# Nanobody replacements against an XRE-family transcriptional regulator

The target is a transcriptional regulator from Negativicutes containing an XRE-family helix-turn-helix domain.

Target sequence: MRLKELRLRQNLNQKDIAKYINKTTQAYSLYERGERDPDSATLILLADFFDVSLDYLLGRTDQSKPTIPPVEKASGDLPQEALDRIEEFKDLMRLKYGKNQ

Starting nanobody, numbered sequentially along the chain: QVQLQESGGGLEQAGDSLRLSCAASGLTVRLYGMGWFRQAPGKEREFVAYIRPVSGRTYYTNSVKGRFTISRDNAKNTVYLQMNSLKPEDTAVYYCARIYGSSLYYPHGASHYWGQGTQVTVSS

This is the structural model for those sequences.
Amino acid sequence: MRLKELRLRQNLNQKDIAKYINKTTQAYSLYERGERDPDSATLILLADFFDVSLDYLLGRTDQSKPTIPPVEKASGDLPQEALDRIEEFKDLMRLKYGKNQ
Amino acid sequence: QVQLQESGGGLEQAGDSLRLSCAASGLTVRLYGMGWFRQAPGKEREFVAYIRPVSGRTYYTNSVKGRFTISRDNAKNTVYLQMNSLKPEDTAVYYCARIYGSSLYYPHGASHYWGQGTQVTVSS
């Protein structure tokens, strides 16, 4: 997970990020060191804070911009940002509830 | 303690421009999603504009795209809404808000922190 890299690149303290995600600085520090996994809601907030895809945040790609496959359109199509967040949420669910759930 | 103070509202004629300011204390505007919402009499508060934390990427409701610009001055800890080509339908109380997460589409849950609002009135 690229938390330390992203934080240092933006010249931020751990306290700044912890406050945004509504966690203690100690909890964020554990996430950054890999000693505790953030829940799915916290991962979404972290990706939102840094304006990166969940795949980039998790280290699955070197591209910070999300890649969205062609999606079947429904009535009342969503803006592209909302579609990006939907894909990130789906990937989170696969990660959290994969073959063991 | 977070406080948001809007200013710059007034009475304008259609086609005029106006800049709203939102001075923040108790938070650093660069580190949070910040937005503008508006409420016309008898209507629900609606989303106008949003600026993301850190990156500063911006988003707008369709009715103001190309006319309104959200920006921030990190040194002054202030968020702006530049409103050009004003229309009578822009008449509303404008609120600055800290938006929690990326919930642009849930305005009633957007933040626990709202300003008191500034009135913008546009006559034809």
């Amino acid at each position: 997970m690229r938390l330390k890299e992203l934080r240092l690149r933006q010249n931020l303290n751990q306290k700044d990020i912890a406050k945004y995600i509504n966690k203690t600085t100690q909890a964020y520090s554990l996430y950054e060191r890999g000693e505790r996994d953030p829940d799915s809601a916290t991962l979404i907030l972290l990706a939102d804070f840094f304006d990166v895809s969940l795949d980039y945040l998790l280290g699955r790609t070197d591209q910070s911009k999300p890649t969205i496959p062609p999606v079947e359109k429904a009535s009342g199509d969503l803006p592209q940002e909302a579609l990006d967040r939907i894909e990130e949420f789906k990937d989170l669910m696969r990660l959290k509830y994969g073959k063991n759930q | 303690q977070v406080q948001l103070q809007e200013s710059g509202g007034g009475l304008e004629q259609a086609g005029d421009s106006l800049r709203l300011s939102c001075a923040a204390s108790g938070l650093t505007v660069r580190l949070y999603g910040m937005g503008w919402f508006r409420q016309a009499p008898g209507k629900e508060r609606e989303f106008v504009a949003y600026i993301r934390p850190v990156s500063g990427r911006t988003y707008y409701t369709n009715s103001v795209k190309g006319r309104f610009t959200i920006s921030r001055d990190n040194a002054k800890n202030t968020v702006y809404l530049q409103m050009n080509s004003l229309k009578p339908e822009d008449t509303a109380v404008y609120y600055c808000a800290r938006i929690y997460g990326s919930s642009l589409y849930y305005p009633h849950g957007a933040s626990h922190y709202w300003g008191q609002g500034t009135q913008v009135t546009v006559s034809s």

All structures and outcomes here are computed, and none rests on a binding measurement.

## p.Arg30Gln + p.Arg52Leu + p.Ser55Glu

The starting binder is the first incumbent, the design to beat. Its CDR1 Arg30 hydrogen-bonds to target Gln10. In CDR2, Arg52 forms salt bridges with target Asp48 and Asp51, and Ser55 hydrogen-bonds to the latter.

Predicted binding with these replacements worsens sharply, and no reliable pose emerges. Removing a positive charge and adding a negative one beside two aspartates probably contributes.

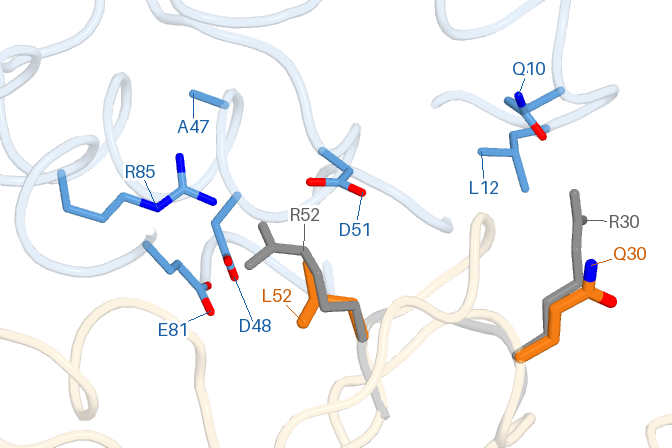
p.Arg52Leu and p.Arg30Gln overlaid on the incumbent's pose near target Gln10, Asp48 and Asp51, with old side chains gray, new ones orange and target residues blue. Each close-up shows one of several predicted models, with close polar atoms joined by dashes; the description keeps to bonds found in a majority of the models.

## p.Arg57Tyr + p.Ser102Lys

Arg57 in CDR2 forms a salt bridge with target Asp51, while Ser102 in CDR3 grazes target Asp48.

In the prediction, this pair seems to hurt binding badly. The binder cannot be placed with confidence. Tyrosine cannot supply the salt bridge, though the much longer side chain at 102 may share the blame.

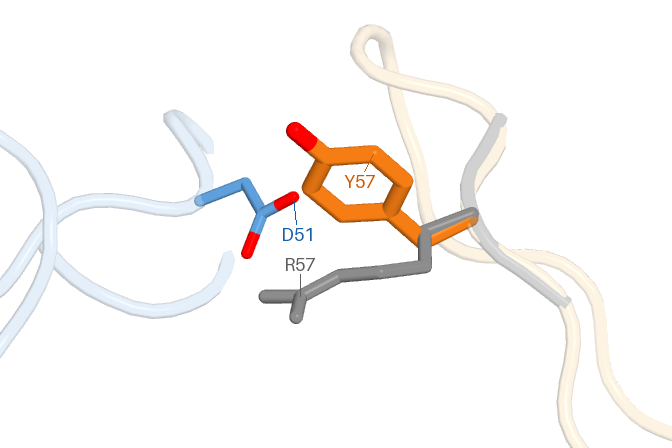
p.Arg57Tyr overlaid on the incumbent's pose beside target Asp51.

## p.Arg52Asn + p.Tyr59Leu + p.Ser102Gln

Besides its salt bridges, Arg52 hydrogen-bonds to the backbone of target Asp48, the residue Ser102 brushes. Tyr59 in CDR2 has no lasting contact.

Our model suggests that these replacements greatly hinder recognition of the target, leaving the pose uncertain. Short, neutral asparagine is probably a poor substitute for an arginine that engages two carboxylates.

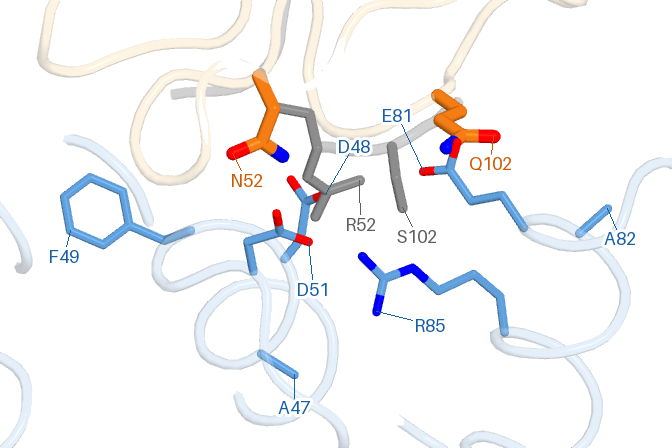
p.Arg52Asn and p.Ser102Gln overlaid on the incumbent's pose near target Asp48 and Asp51.

## p.Ile99Leu + p.Gly101Pro

In CDR3, Ile99 makes no consistent contact, and Gly101 lightly touches target Tyr20, Leu45 and Asp48.

Modelled in complex with the target, this variant is seemingly a much stronger binder and becomes the incumbent. Neither new residue holds a contact, but the pose shifts and Tyr100 gains packing against target Tyr20. Proline may stiffen the loop in a useful shape, although its effect cannot be separated from leucine's.

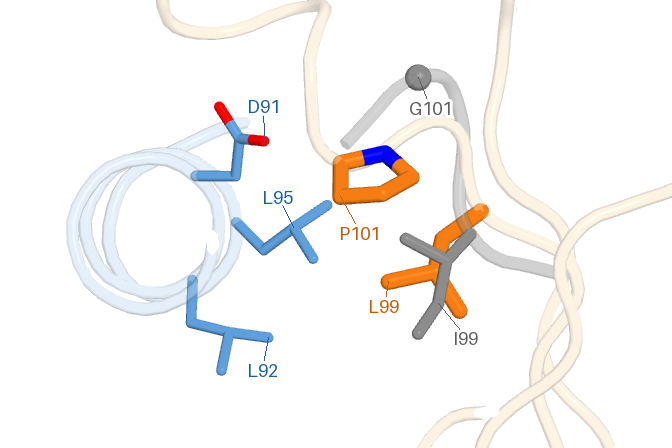
p.Gly101Pro and p.Ile99Leu with target Asp91, Leu92 and Leu95, the old binder overlaid on the new pose.

## p.Tyr32Val + p.Arg57Lys + p.Gly109Gln

Tyr32 in CDR1 rests against target Tyr20. Arg57 pairs with target Asp51 near the like-charged target Lys65, and Gly109 in CDR3 skims target Asn22.

Predicted affinity decreases steeply relative to the incumbent, with no dependable pose. Lysine keeps the charge, so arginine's shape, the lost aromatic ring or the added bulk at 109 may matter.

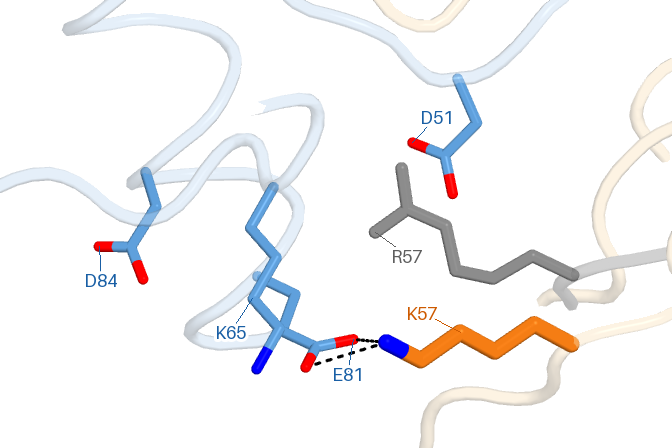
p.Arg57Lys with target Asp51 and Lys65.

## p.Leu31Pro + p.Tyr105Asn + p.Gly109Ala

Leu31 in CDR1 lies against target Asp16. In CDR3, Tyr105 and Gly109 only brush target Ile86 and Asn22, respectively.

The model says these replacements severely weaken the interface, and it settles on no clear arrangement. Proline restricts the backbone and could distort CDR1 between the contacting Arg30 and Tyr32.

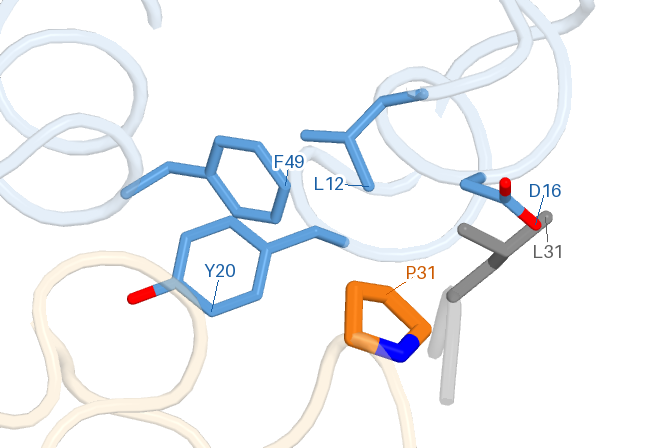
p.Leu31Pro with target Leu12, Asp16, Tyr20 and Phe49.

## p.Arg52Lys + p.Tyr100Leu + p.His108Glu

Arg52 bridges target Asp48 and Asp51. Tyr100 packs against target Tyr20 and Leu45 and hydrogen-bonds to the former's backbone. His108 in CDR3 has no stable contact.

Predicted binding with this set worsens. In a shifted pose, Lys52 keeps both salt bridges but loses the hydrogen bond to the target backbone. Leu100 and Glu108 hold no contacts, while Pro101 moves onto target Tyr20 and Leu45. Charge alone may be insufficient at 52, though the other replacements cloud that inference.

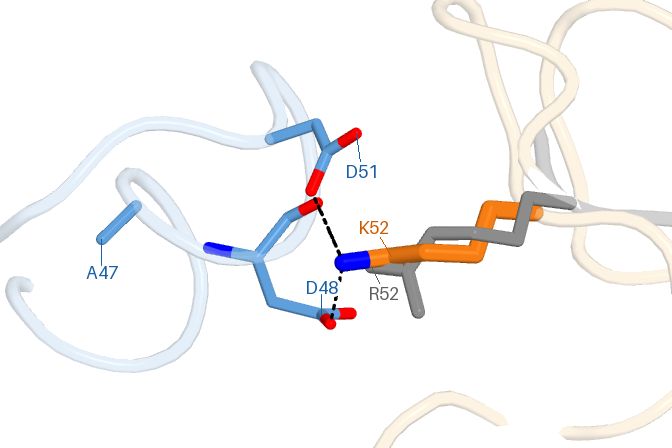
p.Arg52Lys with target Ala47, Asp48 and Asp51.

## p.Arg52Val + p.Arg57Met

Both arginines form salt bridges with target Asp51, and Arg52 also engages target Asp48.

This pair seems to hurt computed binding. The binder adopts a different pose, with Val52 against target Asp51 and Met57 scarcely reaching it. The likely cost is that nonpolar side chains offer these carboxylates no compensation for displaced water.

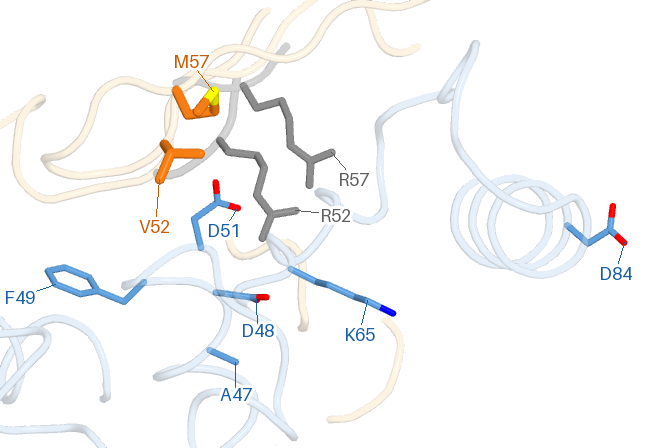
p.Arg52Val and p.Arg57Met with target Asp48, Asp51 and Lys65.

## p.Arg30Tyr + p.Ser102Gly

Arg30 hydrogen-bonds to both the side chain and backbone of target Gln10. Ser102 has glancing contact with target Ile44, Leu45 and Asp48.

Our model suggests that this pair strongly hinders recognition, and it yields no trustworthy pose. A rigid tyrosine probably cannot reproduce the hydrogen bonds of arginine, which is flexible and has several donors.

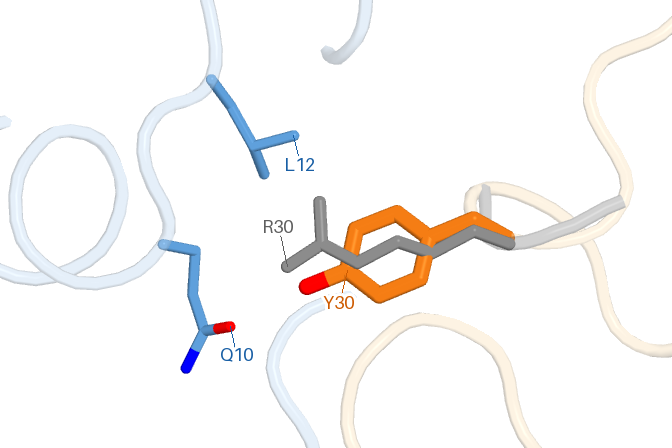
p.Arg30Tyr overlaid on the incumbent's pose near target Gln10 and Leu12.

## p.Leu31Phe + p.Tyr50Asp + p.Tyr113Arg

Leu31 touches target Asp16. Neither Tyr50 in CDR2 nor Tyr113 in CDR3 steadily meets the target.

The modelled variant is seemingly a much weaker binder. Phe31 adds packing with target Leu12 and Phe49, while Asp50 and Arg113 remain unengaged. The pose shifts, Tyr100 leaves target Tyr20 and Leu45, and Pro101 meets the former. These contacts do not clearly explain so large a loss; replacing Tyr50 may disturb the binder's own packing.

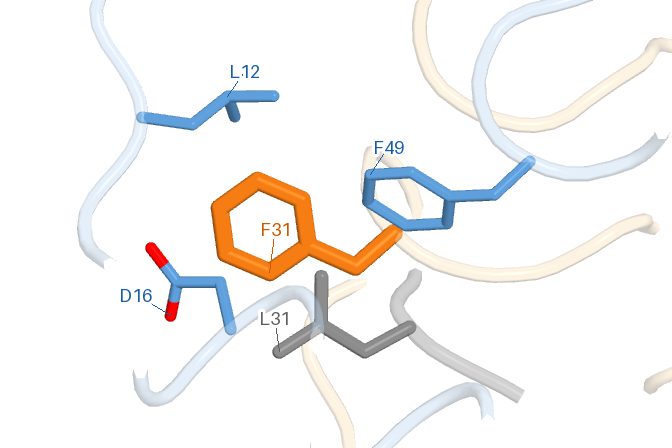
p.Leu31Phe with target Leu12, Asp16 and Phe49.

## p.Val54Ser + p.Ser102Ile + p.Leu104Trp

Val54 in CDR2 sits against target Gln10 and Phe49. In CDR3, Ser102 skims the target helix bearing Asp48, and Leu104 contacts target Leu92.

Against the incumbent, predicted affinity decreases greatly, and the pose is unresolved. Serine probably gives up useful nonpolar packing, while the two larger residues may crowd CDR3.

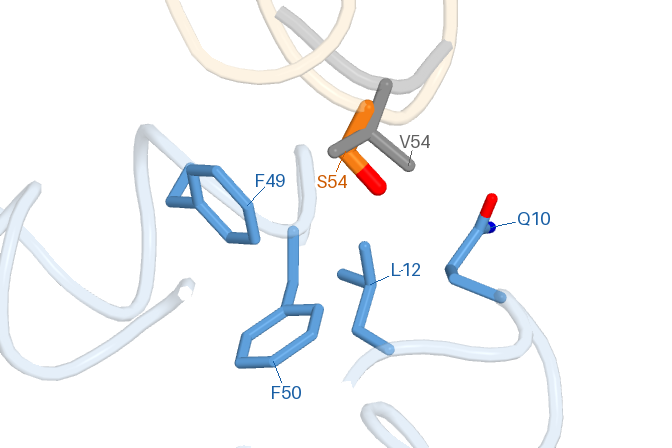
p.Val54Ser with target Gln10, Leu12 and Phe49.

## p.Ser102Gly + p.Pro107Asp + p.His112Asp

Ser102 only grazes target Ile44, Leu45 and Asp48. Further along CDR3, Pro107 and His112 have no persistent contacts.

The model says these replacements strengthen the interface, and all three enter the incumbent. Gly102 makes backbone hydrogen bonds with target Tyr20 and Asp48, while neither new aspartate engages. As the pose shifts, Pro101 packs against target Tyr20, and Tyr100 leaves that residue and target Leu45.

Glycine may let the backbone approach more closely. It also appeared in the unfavorable design with p.Arg30Tyr, which casts suspicion on that tyrosine without proving glycine responsible here.

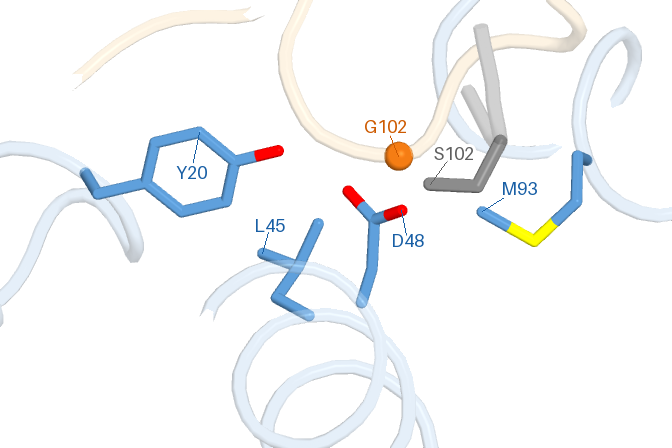
p.Ser102Gly with target Tyr20, Leu45 and Asp48, the old binder overlaid on the new pose.

## p.Arg52Lys + p.Ser55His + p.Ala110Gly

Arg52 engages target Asp48 and Asp51, and Ser55 hydrogen-bonds to the latter. Ala110 in CDR3 lacks a steady contact.

Predicted binding with this combination worsens markedly. In the shifted pose, His55 contacts target Gln10, Phe50 and Asp51 and hydrogen-bonds to the target backbone at Phe50, while Arg57 adds packing against target Asp51. Lys52 again keeps the salt bridges without the backbone bond. The original hydrogen bonds from 52 and 55 may be worth more than the added contacts.

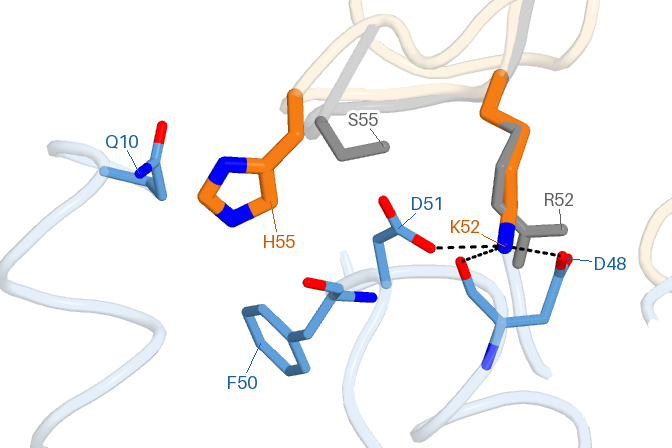
p.Arg52Lys and p.Ser55His with target Asp48, Phe50 and Asp51, the old binder overlaid on the new pose.

## p.Arg30Asn + p.Leu104Pro + p.Gly109Ala

Arg30 hydrogen-bonds to target Gln10. In this incumbent, Leu104 and Gly109 have no regular contacts.

This set seems to hurt predicted binding. None of the new residues holds the target, though a shift brings Arg57 against target Pro66. Asparagine is probably too short to reach target Gln10.

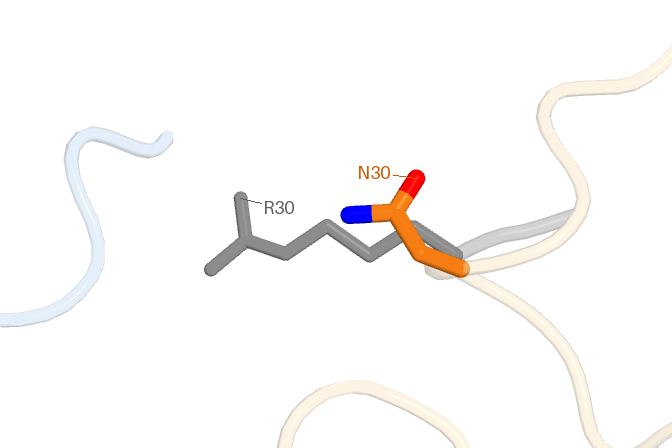
p.Arg30Asn, with the old binder overlaid on the new pose and no target residue close enough to draw.

## p.Arg30Lys + p.Leu31Phe + p.Gly109Ser

Arg30 and Leu31 contact target Gln10 and Asp16, respectively, while Gly109 is unengaged.

Our model suggests that these replacements hinder recognition. The pose shifts, Lys30 merely brushes target Gln10, and Ser109 finds no partner. Phe31 again adds contact with target Leu12 and Phe49, but that apparently cannot offset losing arginine's hydrogen bonds.

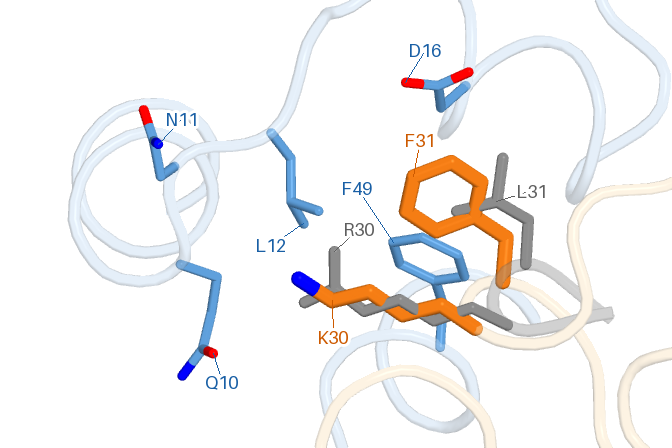
p.Leu31Phe and p.Arg30Lys with target Gln10, Leu12, Asp16 and Phe49.

## p.Tyr32Gln + p.Val54Thr + p.Gly102Lys

Tyr32 packs against target Tyr20, and Val54 against target Gln10 and Phe49. Gly102 makes backbone hydrogen bonds with target Tyr20 and Asp48.

In the modelled complex, this variant is seemingly a weaker binder. In its different pose, Gln32 hardly meets target Tyr20, Thr54 trades packing with target Phe49 for a bond to its backbone, and Lys102 forms a salt bridge with target Glu88. The new polar contacts probably fail to repay what is lost around the target's aromatic rings.

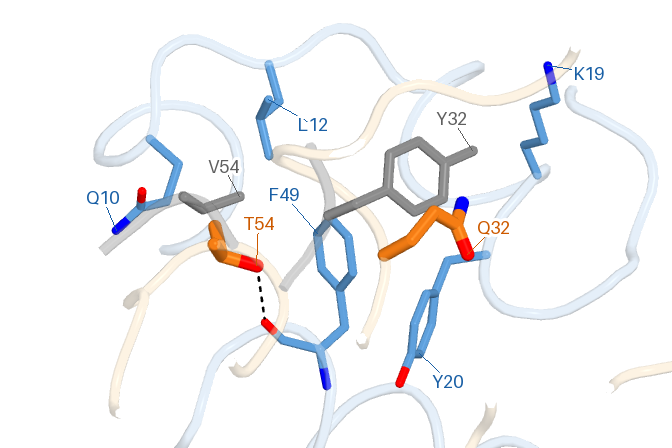
p.Val54Thr and p.Tyr32Gln with target Gln10, Tyr20 and Phe49.

## p.Gly26Ser + p.Pro101Glu + p.Asp107Asn

Gly26 in CDR1 grazes target Lys19, Pro101 rests on target Tyr20, and Asp107 has no lasting contact.

Computed affinity decreases relative to the incumbent. Contacts at 26 and 107 are unchanged, but in a different pose Glu101 touches target Phe89 and lies near target Asp48. Charge repulsion and lost proline packing are plausible causes.

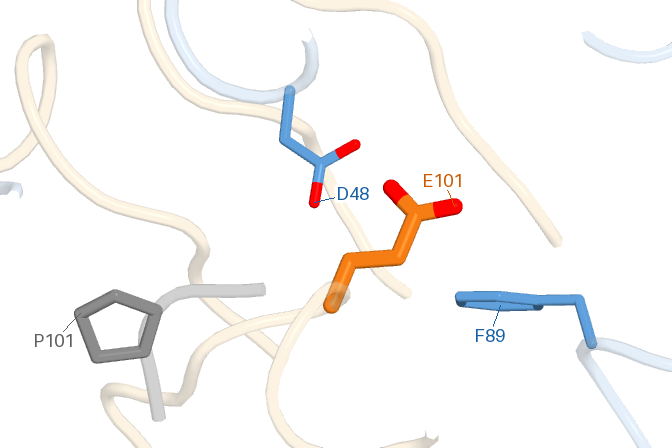
p.Pro101Glu with target Asp48 and Phe89, the old binder overlaid on the new pose.

## p.Tyr100Glu + p.Leu104Asp + p.Tyr106Arg

Tyr100 now lies against target Tyr97. Leu104 and Tyr106, also in CDR3, make no consistent contact.

The model says these replacements strengthen the interface, and this design becomes the incumbent. The pose shifts, but none of the new residues steadily touches the target, so the contacts do not explain the gain.

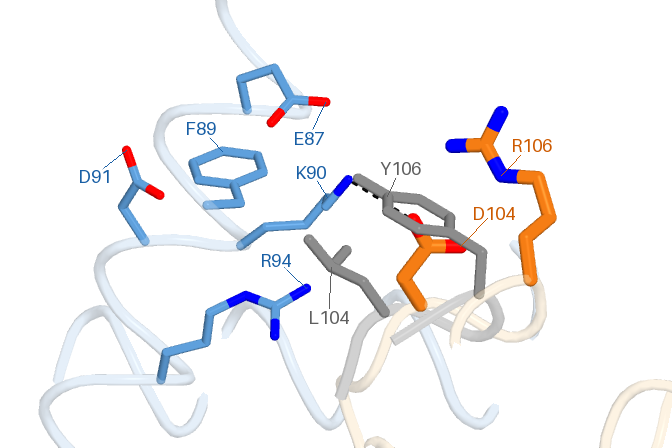
p.Leu104Asp and p.Tyr106Arg with target Glu87, Lys90, Asp91 and Arg94.

## p.Arg30Tyr + p.Arg52Gln + p.Gly102Arg

Arg30 still holds target Gln10, and Arg52 target Asp48 and Asp51. Gly102 now only skims target Tyr20, Leu45 and Asp48.

Predicted binding with these replacements worsens drastically, and no credible pose remains. Losing both arginine anchors is the likely cause, and an arginine at 102 does not rescue the design.

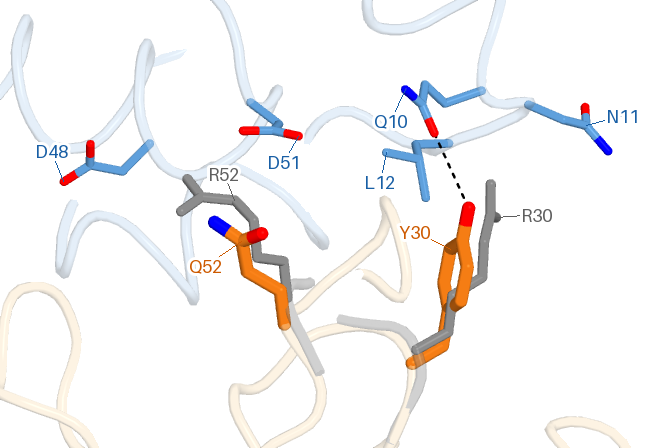
p.Arg52Gln and p.Arg30Tyr with target Gln10, Asp48 and Asp51.

## The resulting design and what the predictions favor

The best design carries p.Ile99Leu + p.Tyr100Glu + p.Gly101Pro + p.Ser102Gly + p.Leu104Asp + p.Tyr106Arg + p.Pro107Asp + p.His112Asp, all in CDR3. It is predicted to bind far better than the starting nanobody, with a confidently modelled interface.

Final sequence: QVQLQESGGGLEQAGDSLRLSCAASGLTVRLYGMGWFRQAPGKEREFVAYIRPVSGRTYYTNSVKGRFTISRDNAKNTVYLQMNSLKPEDTAVYYCARLEPGSDYRDHGASDYWGQGTQVTVSS

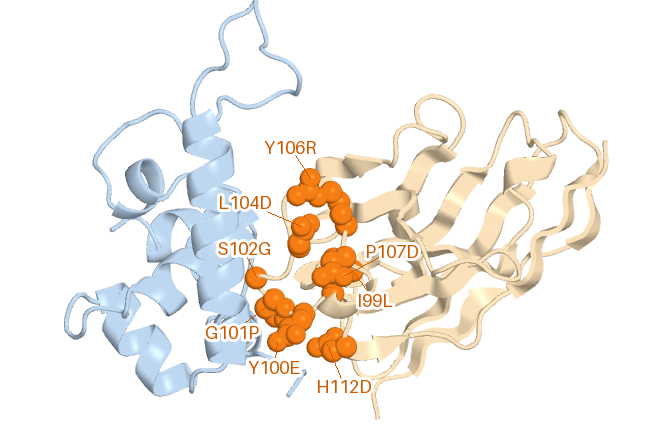
The whole complex, with the target pale blue, the binder pale orange and side chains that differ from the start as orange spheres.

The predictions favor keeping the polar anchors of CDR1 and CDR2. Arg52 pairs with target Asp48 and Asp51, small Ser55 and positive Arg57 also engage target Asp51, and Arg30 hydrogen-bonds to target Gln10. Every design substituting lysine for one of these arginines fares worse, suggesting that hydrogen-bond geometry matters alongside charge.

They also favor the existing nonpolar and aromatic packing: Leu31 against target Asp16, Tyr32 and Pro101 against target Tyr20, Pro53 against target Tyr20 and Phe49, and Val54 against target Gln10 and Phe49. CDR3 offers room for change, with proline at 101, glycine at 102 and charged residues at several positions outside the interface.

Because replacements always come in groups, individual preferences remain inferences. On that basis, the predictions argue against acidic residues facing target Asp48 or Asp51, neutral substitutes for the anchoring arginines, polar residues at 54, bulky ones at 102, and extra packing bought at the cost of the anchors' hydrogen bonds.